A tryptophan at the end of a run of acidic loop residues was the most distinctive feature of the site on the target, a DUF488 domain-containing protein from Actinomycetes. A strand and neighbouring helices completed the surface, and the binder was a nanobody (VHH). All structures and binding outcomes described here were computational estimates, and none was measured.

Target sequence: MTQKHQVQVRRAYDDPAQNDGTRILVDRIWPRGVSKDKAELDDWLKELAPSSDLRKWYSHDPDKFEEFSRRYRDELKDDDHAEAFKQLKEYAKKGKLTLITASKRDDISDATVLKHVLDGKNSN

Starting nanobody: QVQLQESGGGLVQPGGSLRLSCAASGFIPGYFLSSWVRQAPGEGREWVSSITRRLGFTYYDDSVKGRFTIARDNVKNTLYLLMDSLKSDDTAVYYCTTSEGSGRRSVDGDVWGQGTQVTVSS

Predicted complex (target, then binder):
Amino acid sequence: MTQKHQVQVRRAYDDPAQNDGTRILVDRIWPRGVSKDKAELDDWLKELAPSSDLRKWYSHDPDKFEEFSRRYRDELKDDDHAEAFKQLKEYAKKGKLTLITASKRDDISDATVLKHVLDGKNSN
Amino acid sequence: QVQLQESGGGLVQPGGSLRLSCAASGFIPGYFLSSWVRQAPGEGREWVSSITRRLGFTYYDDSVKGRFTIARDNVKNTLYLLMDSLKSDDTAVYYCTTSEGSGRRSVDGDVWGQGTQVTVSS
């Protein structure tokens, strides 16, 4: 079992699964309607979230996802995000990691970009 | 509603050991992290160590790695910091804190204790 490569994305509104491993919320804002007890999170790394400017520009437009991914990957290297991203990588090294997001389209969310970066993909 | 109280500080010679305790009163569901943060006179706060609530993962600042051990007793609702091989640079007020987010390396916690003085003197 290759635990360093077990990263998944799940929505905050899905029930926690026993085999989720470490559960990390990566949204800037706490998901509306989700109790902190019910969420079973291990950390909330809100500093990982895309900048306000990038989020506003993106507006979850599927046509912009490729460019969003490129810009967000650059943001992960800046002073505002780098420490939180280092912490996320340390969680990934300890076992299976589940990134939690409230995004309706989790497949084009920042959580999916983070998964792809952790998987070693060079784009998206 | 939640109160944190540190104890176990004191005066120790270089190379000595101390065990700090942090007793928590009250119950706060949803806290994810417990941490030790220290502050030397005239300096800013410095993160020392954290432990996650659910899975018990431990993290340490590089300056204390290998010398300090964070531990938690869930029955007594107590957080510990076991400090070995103490150096004069470890002299500080040590605080325990809990947080609902913002990562384990932050010096910003949601609930703080009053602190306990550790003095390492030659």
């Amino acid at each position: 079992m290759t635990q360093k490569h077990q990263v998944q994305v799940r929505r905050a509104y899905d029930d926690p699964a026993q085999n989720d491993g470490t559960r990390i919320l990566v949204d800037r804002i706490w998901p509306r309607g989700v109790s902190k007890d019910k969420a079973e999170l291990d950390d909330w790394l809100k500093e990982l979230a895309p900048s306000s400017d990038l989020r506003k520009w993106y507006s979850h437009d599927p046509d912009k996802f490729e460019e969003f991914s490129r810009r967000y990957r650059d943001e992960l290297k800046d002073d505002d995000h780098a420490e939180a991203f280092k912490q996320l990588k340390e969680y990934a090294k300890k076992g299976k990691l589940t990134l939690i997001t409230a995004s309706k389209r989790d497949d084009i969310s920042d959580a999916t970009v983070l998964k792809h970066v952790l998987d070693g993909k060079n784009s998206n | 509603q939640v109160q944190l109280q540190e104890s176990g500080g004191g005066l120790v010679q270089p190379g000595g050991s101390l065990r700090l305790s942090c007793a928590a009163s009250g119950f706060i569901p949803g806290y994810f992290l417990s941490s030790w943060v220290r502050q030397a006179p005239g300096e800013g706060r410095e993160w020392v160590s954290s432990i996650t609530r659910r899975l018990g993962f431990t993290y340490y600042d590089d300056s204390v790695k290998g010398r300090f051990t964070i531990a938690r007793d869930n029955v007594k609702n107590t957080l510990y910091l076991l400090m070995d091989s103490l150096k004069s640079d470890d002299t500080a007020v040590y605080y325990c804190t809990t947080s609902e987010g913002s990562g384990r390396r932050s010096v910003d916690g949601d609930v703080w204790g009053q602190g306990t003085q550790v003095t390492v003197s030659s």

Residues were numbered sequentially along each chain, not by an antibody scheme. In the starting model, F32 in the nanobody's CDR1 lay against that tryptophan, W44, and against target W30, L41, D42 and D43. From CDR2, R54 and L55 converged on target D42, while F57 and Y59 met the helix carrying Y91 and K94. In CDR3, S102 paired backbone to backbone with target W44, and E100, R104 and R105 formed salt bridges with target K36, E90 and E83, respectively. In each round, a script made a swap in the incumbent, the best design so far, and the variant was compared with it.

The first round, R104→T, was predicted to improve binding. The CDR3 arginine had hydrogen-bonded to target Q87, rested against Q87 and Y91, and formed a salt bridge with E90. Threonine gave up Y91 and E90 but kept the Q87 interactions and added a backbone hydrogen bond to that residue. Elsewhere, binder L33 gained contact with target D43, and binder F57 lost contact with target Y91. A short polar side chain may have let the loop settle closer to the helix, outweighing the lost salt bridge. T104 was carried forward.

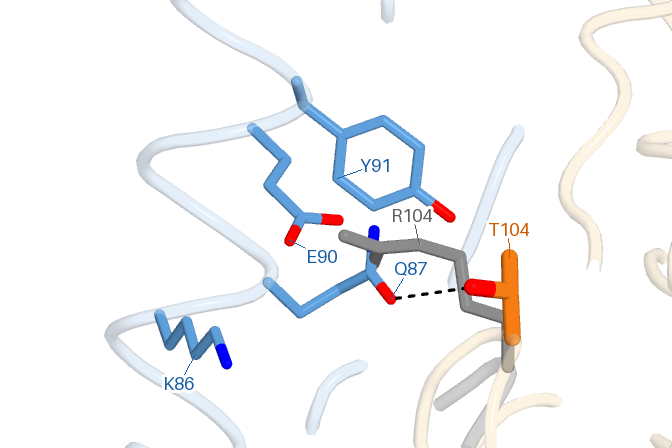
R104→T is shown with target K86, Q87, E90 and Y91, with the old side chain in gray, the new one in orange and target residues in blue. These views use one predicted model apiece and draw its polar contacts as dashes; the text counts only contacts that most of the models share.

With S102→F, predicted affinity decreased. In the incumbent, this CDR3 serine paired its backbone with that of target W44 and hydrogen-bonded to target E47. The variant could not be placed reliably on the target, so its contacts were unknown. Phenylalanine has no hydroxyl to offer a carboxylate, and its ring may have been too bulky for a spot where the main chains ran so close. Serine stayed.

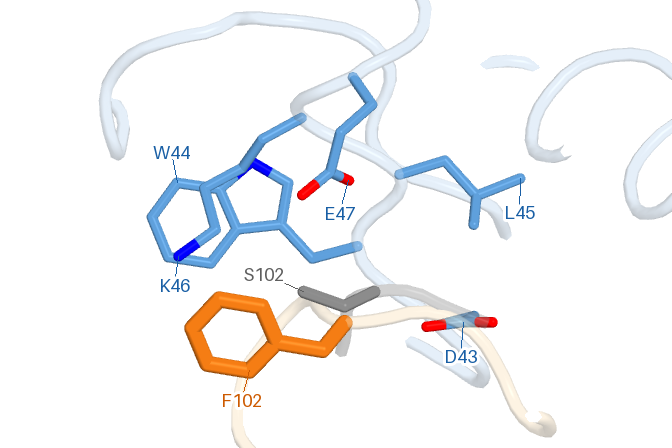
S102→F is overlaid on the earlier design's pose, beside target D43, W44, L45, K46 and E47.

P29→T left predicted affinity about the same. Proline and threonine both rested against target D37 from this CDR1 position, which suggested that the contact did not depend on the rigid proline ring and gained little from a hydroxyl. The incumbent kept P29.

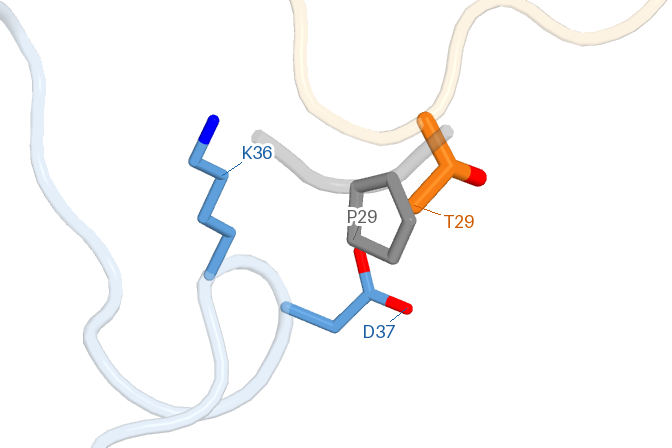
P29→T appears next to target K36 and D37.

The F57→Y variant performed much like the incumbent in silico. Either aromatic ring in CDR2 lay against target K94, whose long aliphatic stem suits a flat, nonpolar partner, and the added hydroxyl made no new hydrogen bond to the target. Binder P29 lost its contact with target D37 at no evident cost. The swap was not adopted.

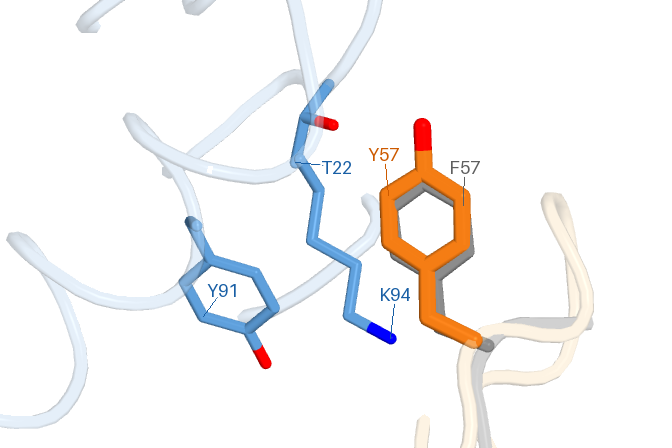
F57→Y is drawn with target T22, Y91 and K94.

G101→A was expected to reduce affinity sharply. The CDR3 glycine had only grazed target D43 and W44, yet adding a methyl group left the nanobody without a dependable binding mode. Glycine fits tight spaces and adopts backbone angles that other residues resist, and either property could have mattered right beside the pairing between binder S102 and target W44. G101 was retained.

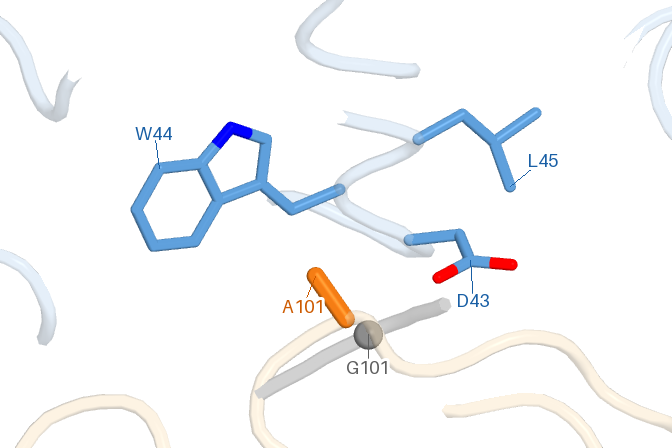
G101→A is superimposed on the earlier design's pose, with target D43, W44 and L45.

After E100→V, predicted binding was essentially unchanged. The CDR3 glutamate had formed a salt bridge with target K36 and leaned on W44, whereas valine made nonpolar contact with both. Packing apparently substituted for the charge pair, or the salt bridge had contributed little. E100 remained in the incumbent.

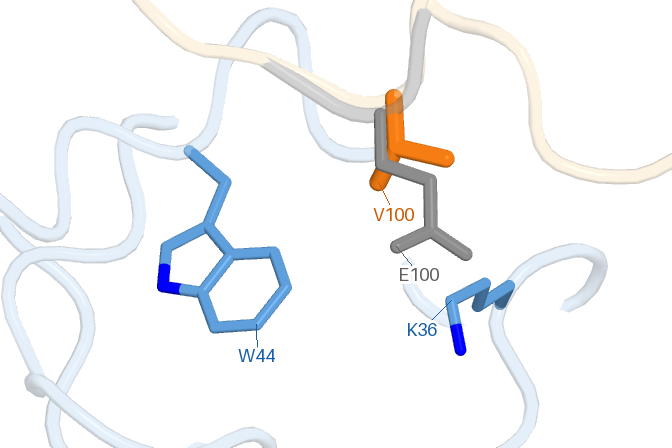
E100→V is shown alongside target K36 and W44.

The R54→L variant was predicted to bind far more weakly. This CDR2 arginine had donated hydrogen bonds to the backbone of target G21 and E40, lain along E40 and D42, and formed a salt bridge with D42. Leucine could supply neither the charge nor the donors, and modelling found no convincing complex. The acidic loop and nearby carbonyls seemed to call for a guanidinium group, and the swap was discarded.

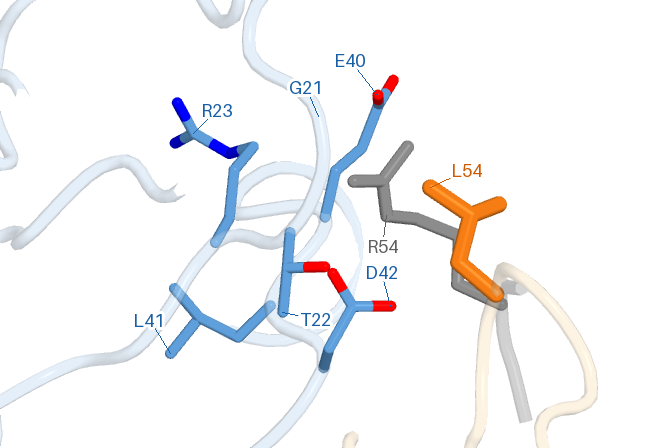
R54→L is laid onto the earlier design's pose, among target G21, T22, R23, E40, L41 and D42.

With F32→L, predicted affinity increased. The CDR1 phenylalanine had touched target W30 and W44 as well as L41, D42 and D43, while leucine retained only the stretch from L41 to D43. The contacts alone did not explain the gain, although a smaller, more flexible hydrophobic side chain may have fitted against the loop with less strain. The design carrying L32 and T104 became the incumbent.

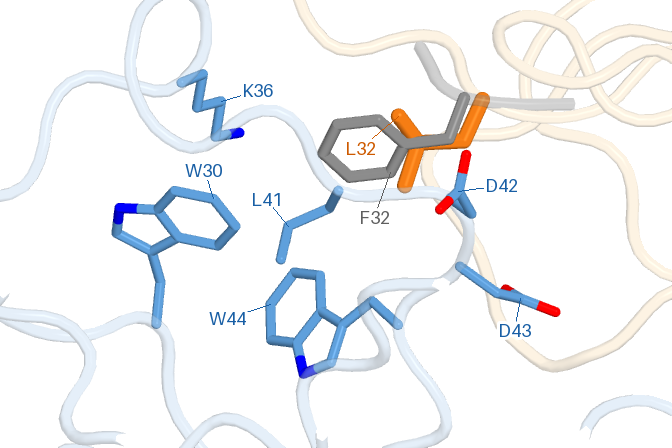
F32→L is drawn with target W30, K36, L41, D42, D43 and W44.

L55→D was predicted to impair binding severely. Leucine in CDR2 had nestled against target T22 and D42, and the aspartate variant yielded no trustworthy placement. The swap removed a nonpolar surface and would have put a negative charge next to target D42, either of which could have disrupted this patch. It was not kept.

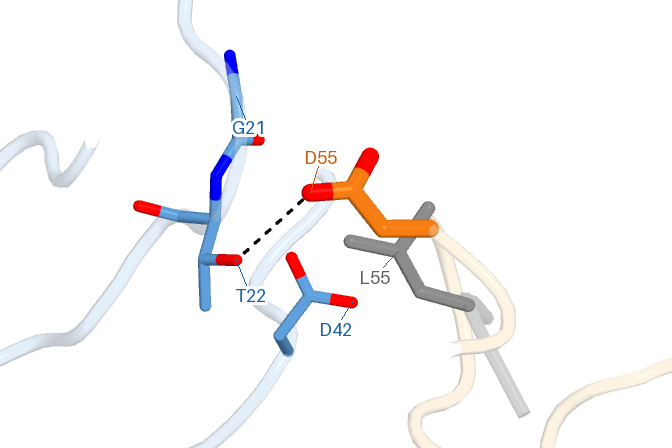
L55→D appears with target G21, T22 and D42.

At the same position, L55→G underperformed the incumbent by a wide margin in silico. Again no reliable complex emerged. Because glycine carries no charge, repulsion could not account for both results. The simpler inference was that target T22 and D42 needed the cover of leucine's nonpolar side chain. L55 stayed.

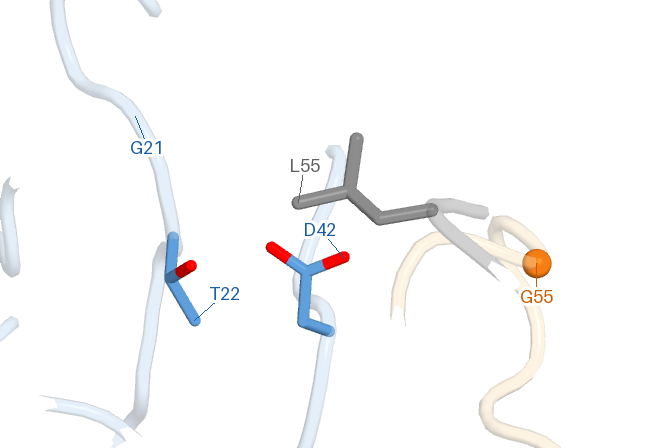
L55→G is shown beside target G21, T22 and D42.

T104→R, which restored the starting residue in a design now carrying L32, was expected to reduce affinity. Threonine's hydrogen bonds and packing with target Q87 disappeared. The arginine did not return to its original partners, and instead lay against target E47 and formed a salt bridge with D80. Binder R105 was no longer close to the like charge of target K86, but any relief was evidently insufficient. As in the first round, a close polar fit to Q87 seemed worth more than a salt bridge from this position, and T104 was retained.

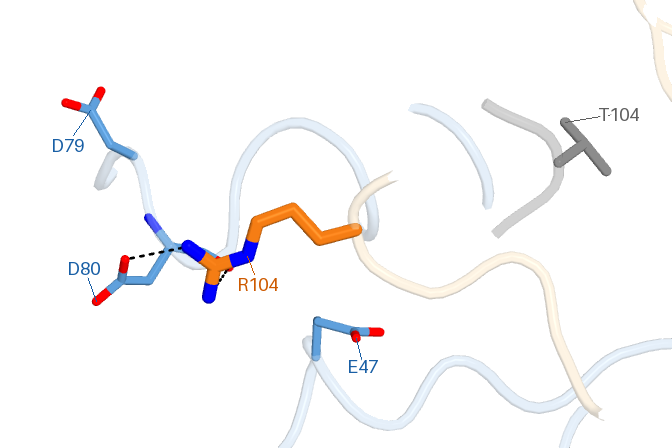
T104→R is shown with the old binder laid onto the new pose, near target E47, D79 and D80.

The S102→I variant was predicted to bind more weakly. In the incumbent, serine made a backbone hydrogen bond to target D43 in addition to its bonds with W44 and E47. Isoleucine lost these and merely brushed target D43, W44 and K46, and binder T104 also lost its backbone hydrogen bond to Q87. Together with the phenylalanine result, this suggested that bulky nonpolar residues kept CDR3 from lying close along the target loop. The incumbent was unchanged.

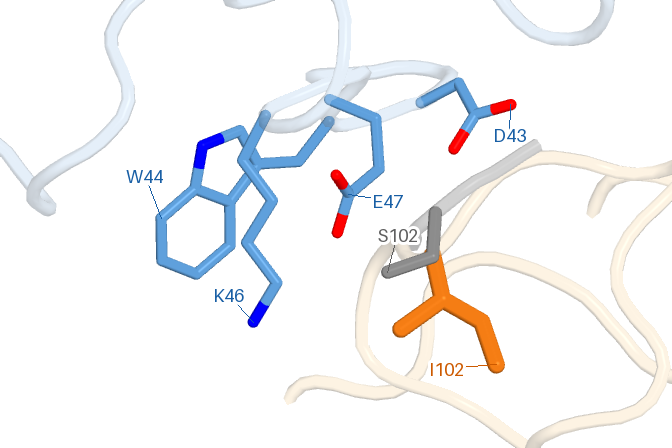
S102→I is drawn against target D43, W44, K46 and E47.

Predicted affinity decreased steeply with R54→V. As with leucine, the variant had no well-defined position on the target. Valine is short and uncharged, so it probably could not replace the arginine's reach to the backbone of target G21 and E40 or its salt bridge with D42. R54 was kept.

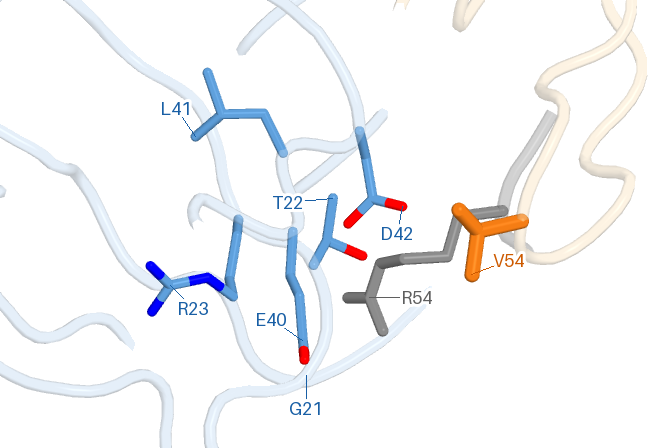
R54→V is overlaid on the earlier design's pose, with target G21, T22, R23, E40, L41 and D42.

The L33→I variant was predicted to bind more tightly. Both isomers sat against target D43 from CDR1. Binder Y59 lost a contact it had made with target Y91 in the incumbent, and binder R105 no longer lay near target K86. Reduced repulsion between those positive charges, or a backbone steadied by the β-branched side chain, may have helped, but the contact at position 33 itself gave no explanation. I33 joined L32 and T104 in the incumbent.

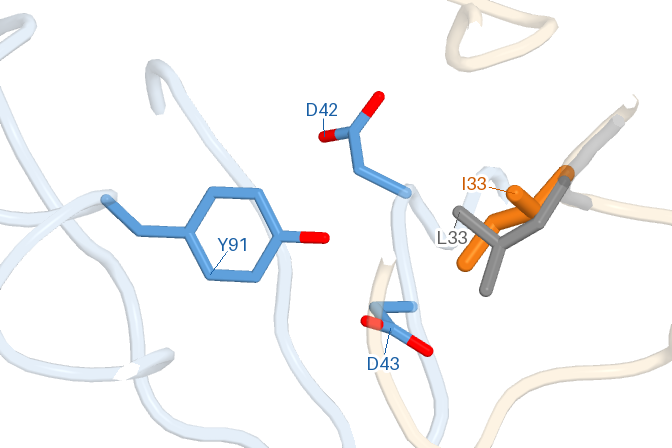
L33→I appears beside target D42, D43 and Y91.

T52→S was expected to reduce affinity greatly. The CDR2 threonine had made only glancing contact with target D42 and Y91, and serine made no consistent contact at all. Binder F57, which lay against target Y91 again in the incumbent, lost that contact, and binder S102 lost its backbone hydrogen bond to D43. These wider losses from removing a methyl group suggested that threonine helped hold other interface residues in place. The swap was dropped.

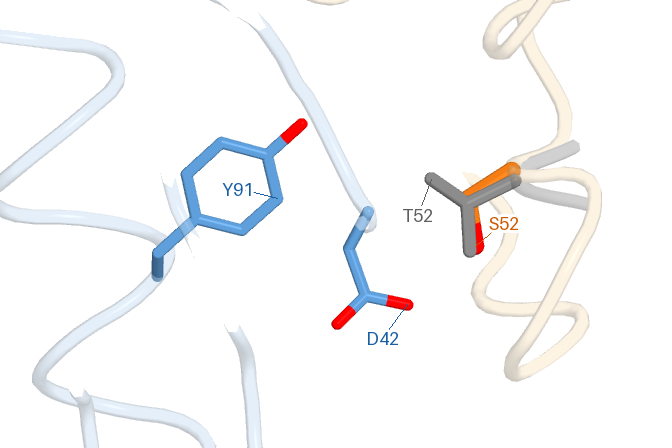
T52→S is shown with target D42 and Y91.

R105→F underperformed markedly in silico. In the incumbent, this CDR3 arginine formed a salt bridge with target E90, the original partner of binder R104. Phenylalanine lay against target Q87 instead. Binder T104 lost a hydrogen bond to Q87 and binder G103 lost its backbone hydrogen bond to D43, while binder Y59 regained contact with target Y91. The ring probably disturbed the polar contacts around it as well as removing the charge pair. R105 remained.

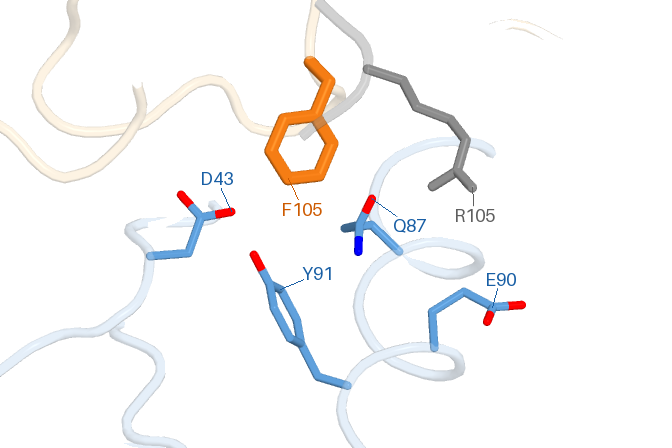
R105→F is drawn with target D43, Q87, E90 and Y91.

The best design overall carried F32→L + L33→I + R104→T. It was predicted to bind far more tightly than the starting nanobody, and its interface was modelled with confidence.

Final nanobody: QVQLQESGGGLVQPGGSLRLSCAASGFIPGYLISSWVRQAPGEGREWVSSITRRLGFTYYDDSVKGRFTIARDNVKNTLYLLMDSLKSDDTAVYYCTTSEGSGTRSVDGDVWGQGTQVTVSS

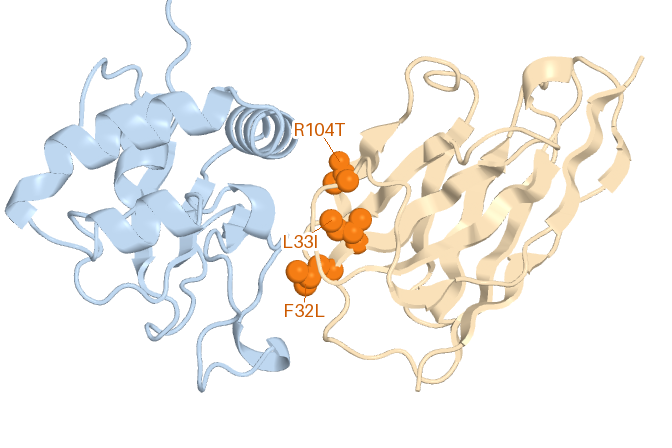
The whole final complex is shown with the target in pale blue, the binder in pale orange and the side chains that differ from the start as orange spheres.

Taken together, the predictions favored a binder that fitted closely around the target's acidic loop from E40 to W44. In CDR2, that meant arginine at 54 to engage target D42 and the nearby backbone, leucine at 55 to cover target T22 and D42, and threonine at 52, apparently as a support. In CDR1, leucine was preferred to phenylalanine at 32, and isoleucine to leucine at 33. In CDR3, the predictions favored glycine at 101 and a small hydrogen-bonding serine at 102 along target D43, W44 and E47, followed by threonine at 104 for target Q87 and arginine at 105 for target E90. Binder positions 29, 57 and 100 each tolerated the alternative tried. The changes to avoid, by these predictions, were adding bulk at 101 or 102, replacing the arginine at 54 or 105 with a nonpolar residue, returning to arginine at 104, losing the hydrophobic side chain at 55, and trimming even a methyl group from 52.